Student: Which surface of the target does this minibinder cover? The target is LolA, the outer membrane lipoprotein carrier protein, from Candidatus Pelagibacterales.

Target sequence: MKKLLIFFIMILTTTQVSASIKIKIIENLKSIKNINFNFEQNIKGEIENGNCIIEYPKKIYCKYNLANKKILVSDGSSLVVKTTSSYYLYPLDKTPLNLILDKNFLIKKIENLNERIIDNKFINFKFTENDNEINLFFDKKSYNLIGWQTKDIYQNLSITYLSSIKKNYQFNKKLFNIPQRN

Starting binder, 64 residues: DMTPEEIIEDLLSKMEKKGKKNRKSVIELIYAVDKFDKESDTDEEAYERALEFLKEKGYLSEDD

Backbone model:
Amino acid sequence: MKKLLIFFIMILTTTQVSASIKIKIIENLKSIKNINFNFEQNIKGEIENGNCIIEYPKKIYCKYNLANKKILVSDGSSLVVKTTSSYYLYPLDKTPLNLILDKNFLIKKIENLNERIIDNKFINFKFTENDNEINLFFDKKSYNLIGWQTKDIYQNLSITYLSSIKKNYQFNKKLFNIPQRN
Amino acid sequence: DMTPEEIIEDLLSKMEKKGKKNRKSVIELIYAVDKFDKESDTDEEAYERALEFLKEKGYLSEDD
Repeated sequence: MKKLLIFFIMILTTTQVSASIKIKIIENLKSIKNINFNFEQNIKGEIENGNCIIEYPKKIYCKYNLANKKILVSDGSSLVVKTTSSYYLYPLDKTPLNLILDKNFLIKKIENLNERIIDNKFINFKFTENDNEINLFFDKKSYNLIGWQTKDIYQNLSITYLSSIKKNYQFNKKLFNIPQRN
Repeated sequence: DMTPEEIIEDLLSKMEKKGKKNRKSVIELIYAVDKFDKESDTDEEAYERALEFLKEKGYLSEDD
């Protein structure tokens, strides 16, 4: 009957819409070699902001809007947080940032997760890896990563908000060189 | 009896009425609901703890 065929076609079209959002987020992530953004970060109530450049995988440079000239740098192995008066060196793989900076890891996780649609504007994925709780937030219209939350085994919460996102621009790759001690 | 999704929807509505619904407050709401759902024995406790969290952040007023 022609009416049954029309009903069948309408059902098929509705199921495809839900799958396309996650696929578009993954396609956007795959297309990104580097990303430049402004950030606001809240760590245990301490609010800081600045600008970061990420080059996937695992390279980052952040400059903070602070009088102490705080920077955060990773070359893919080490993570340095430096101010005019301090220098802290960490193995990157001992930090939650190691997971955030691993684009291929994020894509594989997202492939196996159900998204949560929030306020018809945000797409959320939540997971635990190596006892770190991670929340990822994407913009439903642009498919860009616009925020993340990390909580480690000691309950340390870090919340990061992204804005003014620019993708695949040229930049000075020497920014990722580990800075000298003070 | 409220699910985490119903708690999110209710608190989103309250923040919108206060003009405090934005990308930042929505992200923090999701954190709070997920945390207190895990930590609380009842959905009423989870709701009240999430509400207090949002009040402490300035996204809702003490009258909510």

Tutor: It covers a stretch of beta strands bearing both hydrophobic and charged side chains, mostly with its second helix. Every structure and outcome here is computed, with nothing measured in a lab.

Student: Does the binder mutation Ile27Phe improve, impair or maintain binding?

Tutor: It likely improves it greatly. Ile27, in the second helix, lies against the target's Phe137, Gln149 and Tyr161. Phenylalanine trades the Gln149 packing for the target's Phe122 and Ile146, keeping its backbone hydrogen bond to Gln149. Nearby, binder Arg23 gains a hydrogen bond to the Ile146 backbone, while binder Glu28 loses one to Tyr161. The larger ring probably fills this aromatic patch better. This variant becomes the parent sequence, on which further mutations are made.

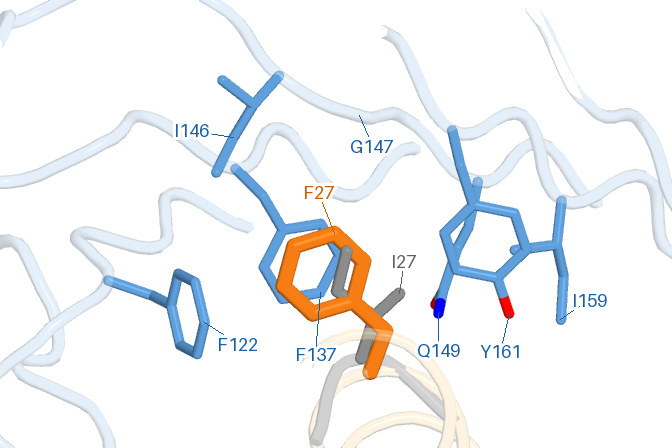
Ile27Phe, with the old side chain gray, the new one orange, and target residues including Phe122, Phe137 and Tyr161 blue. These views use one predicted model apiece and draw its polar contacts as dashes; the text follows the consensus of the predictions, so the two can differ.

Student: What does Lys24Asn do to affinity?

Tutor: It sharply lowers predicted affinity, so the parent sequence stands. Lys24, on the same helix, forms a salt bridge with the target's Glu40 and rests on its Tyr161. The variant cannot be placed reliably on the target, so its contacts are unknown, but a short, neutral asparagine presumably cannot replace that charge pair.

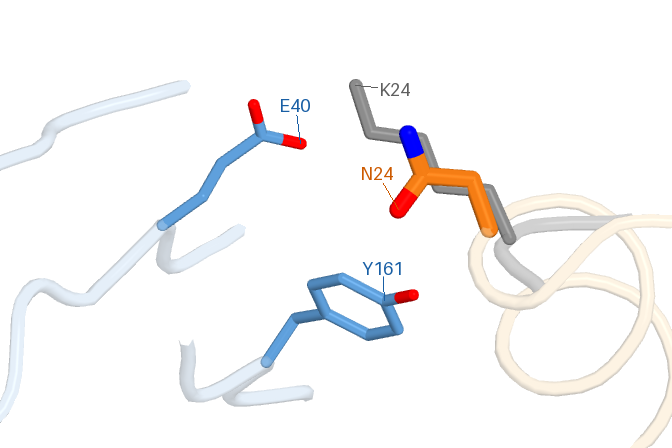
Lys24Asn, shown with target Glu40 and Tyr161.

Student: Is Phe27Met predicted to strengthen or weaken binding?

Tutor: It is predicted to weaken it. Methionine still meets the target's Phe137 and Tyr161, but leaves Phe122 and Ile146 for Gly147, Trp148 and Gln149. Binder Arg23 also loses its bond to the Ile146 backbone. A flexible chain seems to span this patch less well than a flat ring, and Phe27 stays.

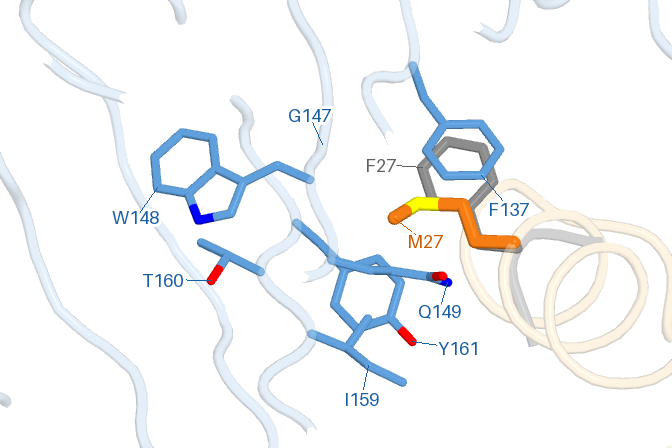
Phe27Met among target Phe137, Trp148, Gln149 and Tyr161.

Student: Ile30Val: keep or toss?

Tutor: Keep; modelled binding improves. Either side chain at this second-helix position touches the target's Ile118 and Phe137, while Glu5 in the binder's first helix gains a salt bridge with target Arg116. Trimming a methyl group may let the binder settle differently, though the local contacts don't explain the gain. Val30 joins the parent sequence.

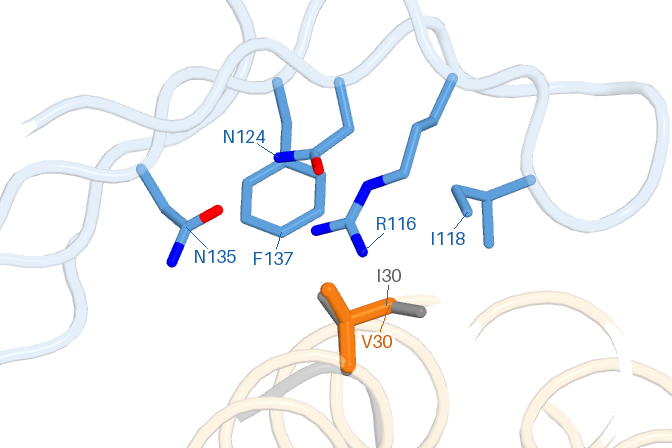
Ile30Val near target Arg116, Ile118 and Phe137.

Student: What is your estimate for Arg23Ala?

Tutor: It likely impairs binding, so arginine stays. From early in the second helix, Arg23 leans on the target's Phe122 and Tyr161 and hydrogen bonds to the backbone of Ile146 and Leu162. Alanine retains only the Phe122 contact. It may simply offer too little surface, although this variant cannot separate lost packing from lost hydrogen bonds.

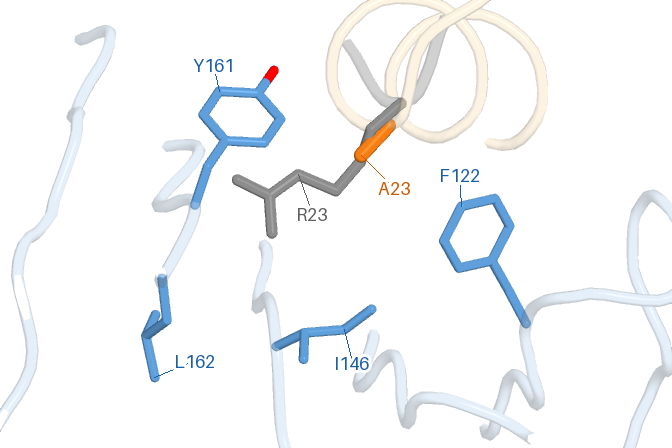
Arg23Ala beside target Phe122, Ile146, Tyr161 and Leu162.

Student: What do Val26Thr and Tyr31Ile together do to affinity?

Tutor: They raise predicted affinity, and both enter the parent sequence. Binder position 26 touches the target's Phe122 before and after. Farther along the helix, Tyr31 lies on target Leu157, whereas Ile31 reaches Phe137, Gln149 and Ile159. Binder Arg23 loses its Tyr161 contact, and Phe27 its backbone bond to Gln149. Isoleucine plausibly extends the hydrophobic center of the interface, but neither mutation can be credited alone.

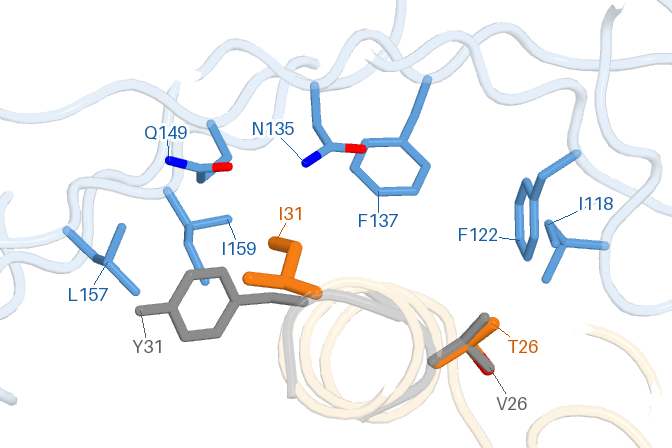
Tyr31Ile and Val26Thr with target Phe122, Phe137, Leu157 and Ile159.

Student: Should Phe27Tyr strengthen or weaken binding?

Tutor: Neither; predicted binding stays about the same. Tyrosine holds the target's Phe122, Phe137 and Tyr161 but not Ile146. Elsewhere in the binder, Ile31 slips off Phe137 and Arg23 regains Tyr161. The shared ring appears to do the work, with no net benefit from the hydroxyl. The parent sequence keeps Phe27.

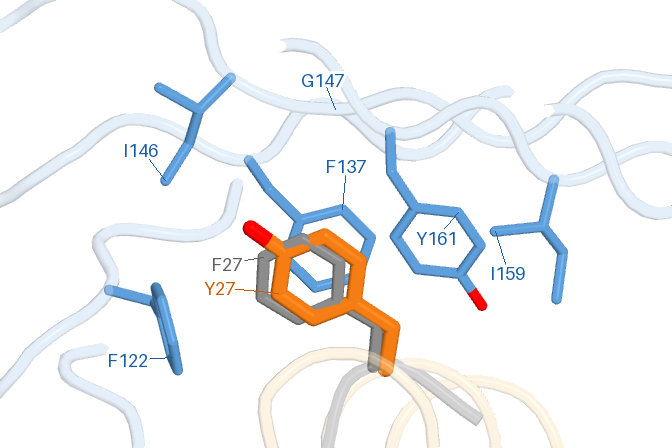
Phe27Tyr among target Phe122, Phe137, Ile146 and Tyr161.

Student: Leu12Gln with Phe27Leu: keep or toss?

Tutor: Toss; computed binding worsens. Position 12, in the binder's first helix, touches the target's loop residue Asp119 either way. Leu27 keeps the target's Phe122, Phe137 and Tyr161 but loses Ile146, whose backbone bond with binder Arg23 also goes. Leucine may underfill the space the ring occupies, but glutamine could share the blame.

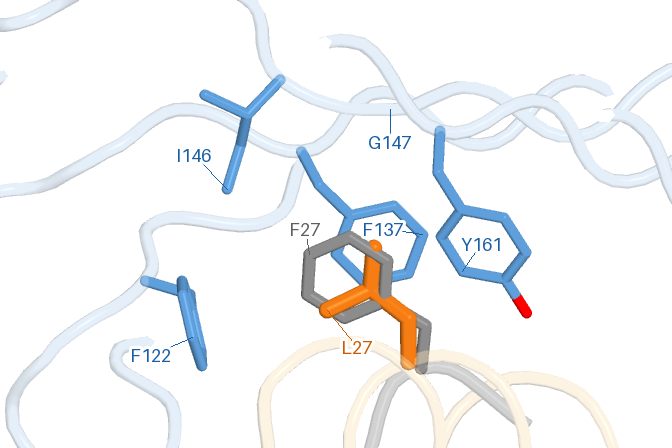
Phe27Leu with target Phe122, Phe137, Ile146 and Tyr161.

Student: Would Lys24Leu with Phe27Ile improve, impair or maintain binding?

Tutor: The pair likely impairs it severely and is dropped. Binder Leu24 cannot form the salt bridge and only grazes the target's Glu40 and Ile159. Ile27 retains just target Phe137 from the ring's partners. Losing charge pairing and aromatic packing together probably accounts for the fall.

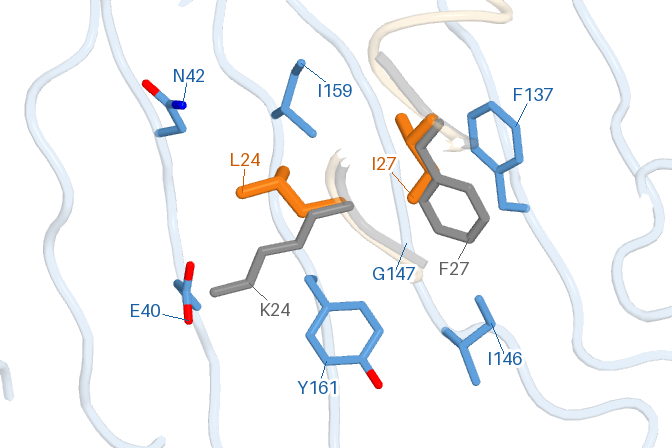
Phe27Ile and Lys24Leu near target Glu40, Phe137, Ile159 and Tyr161.

Student: How does Thr26Ala affect affinity?

Tutor: Predicted affinity holds steady. Threonine rests against the target's Phe122, and alanine hardly reaches it, which suggests that this contact contributes little. Thr26 remains in the parent sequence.

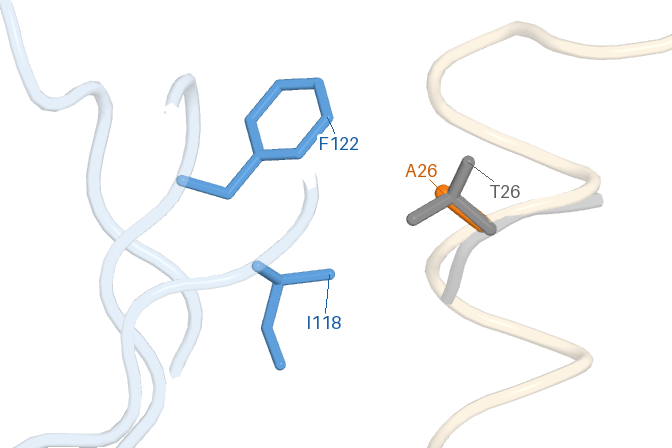
Thr26Ala beside target Ile118 and Phe122.

Student: Is the Arg23Thr variant expected to bind more strongly or more weakly?

Tutor: Neither; it is expected to bind about as well, and the parent sequence is unchanged. Threonine keeps the target's Phe122 but gives up the hydrogen bonds to the Ile146 and Leu162 backbone. Those bonds therefore look dispensable here. Alanine's poorer showing may reflect its smaller size, or the different parent sequence it is made in.

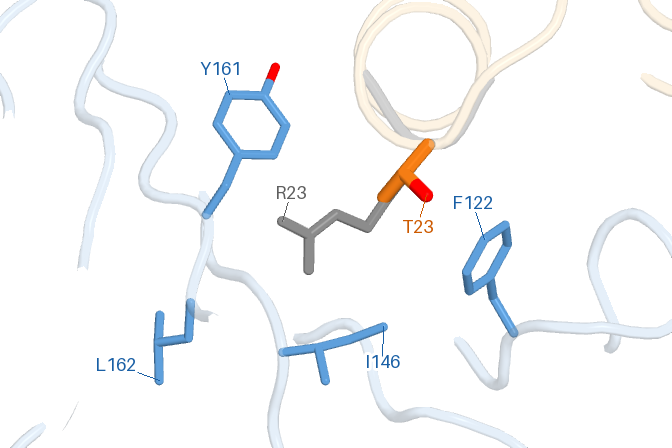
Arg23Thr with target Phe122, Ile146 and Leu162.

Student: Thr26Ser plus Asp34Thr: keep or toss?

Tutor: Toss; predicted binding is far worse. Asp34, farther down the second helix, forms salt bridges with the target's Arg116 and Lys126. Threonine still touches Lys126 and hydrogen bonds to target Asn135, but has no charge. Binder Ser26 only brushes target Phe122, and Arg23 loses its bond to target Ile146. Since alanine is tolerated at 26, the missing carboxylate is the likelier cause, though it isn't isolated.

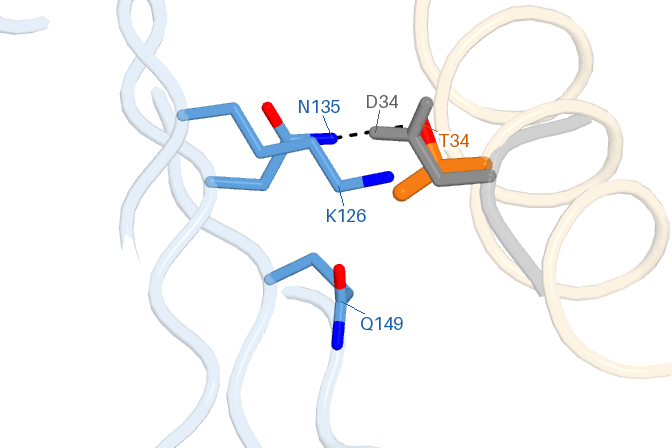
Asp34Thr near target Lys126, Asn135 and Gln149, with the old binder laid onto the new pose.

Student: How would you estimate Lys24Leu combined with Asp34Gln?

Tutor: It likely impairs binding heavily, so neither mutation carries forward. Binder Leu24 lies on the target's Tyr161 without pairing with Glu40. Binder Gln34 still touches target Lys126, but exchanges its salt bridges for hydrogen bonds to Asn124 and Asn135. Neutral contacts apparently cannot stand in for the lost charge pairs, though each mutation's share is unknown.

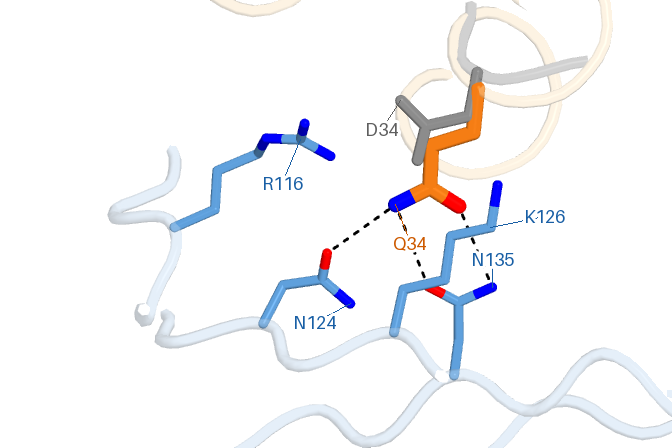
Asp34Gln among target Arg116, Asn124, Lys126 and Asn135.

Student: What does Arg23Met do to affinity?

Tutor: Nothing meaningful in the prediction, so Arg23 stays. Methionine loses the hydrogen bonds to the target's backbone, keeps Phe122 and adds Tyr161. This again suggests that the position can do without a positive charge.

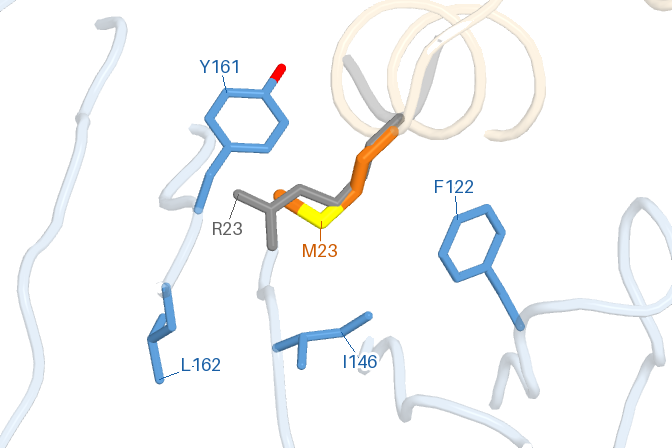
Arg23Met beside target Phe122, Ile146, Tyr161 and Leu162.

Student: Is Ile31Leu predicted to strengthen or weaken binding?

Tutor: Neither; modelled binding is about level, and Ile31 stays. Leucine keeps the target's Phe137, Gln149 and Ile159 and adds Asn135, while binder Lys38 loses its salt bridge with target Glu133. Either branched hydrophobic side chain seems to fit.

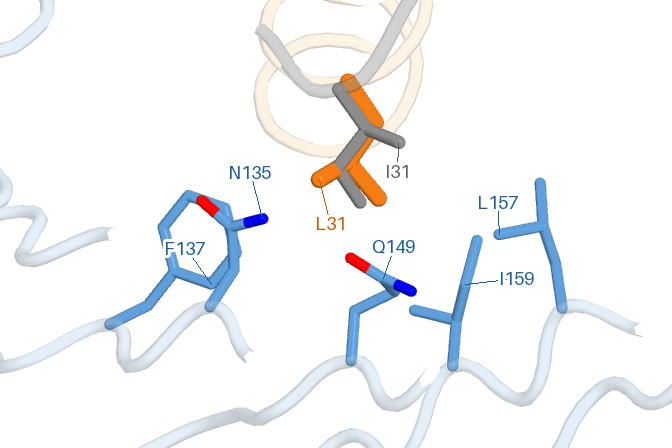
Ile31Leu with target Asn135, Phe137, Gln149 and Ile159.

Student: Which design comes out best overall?

Tutor: The one carrying Val26Thr, Ile27Phe, Ile30Val and Tyr31Ile. It is predicted to bind far better than the start, with a confidently modelled interface.

Its sequence: DMTPEEIIEDLLSKMEKKGKKNRKSTFELVIAVDKFDKESDTDEEAYERALEFLKEKGYLSEDD

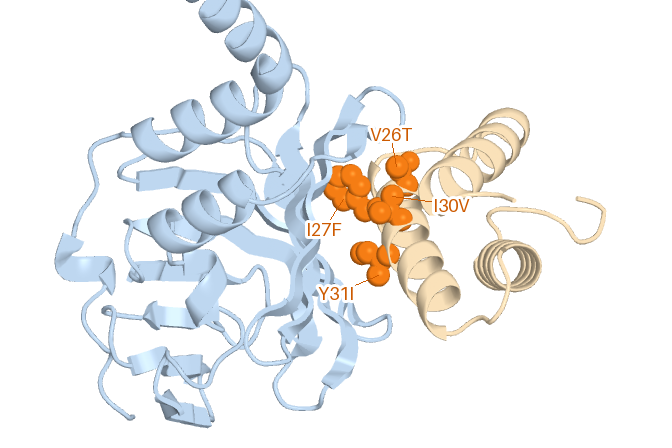
The final complex, with the target pale blue, the binder pale orange and side chains that differ from the start as orange spheres.

Student: So what does this target want from a binder?

Tutor: The predictions favor a helix with a hydrophobic center flanked by charges. At the center, binder position 27 does best with an aromatic ring, phenylalanine or tyrosine, against the target's Phe122, Phe137 and Tyr161. Valine is preferred to isoleucine at 30. Isoleucine or leucine suits 31, although the gain there comes paired with Val26Thr.

On the flanks, they favor binder Lys24 facing target Glu40, and binder Asp34 facing target Arg116 and Lys126, though the case for Asp34 rests on double mutations. Binder positions 23 and 26 are more forgiving: arginine, threonine or methionine serves at 23, and threonine or alanine at 26. The predictions argue against alanine at 23, a nonaromatic side chain at 27, and neutral replacements at 24 or 34.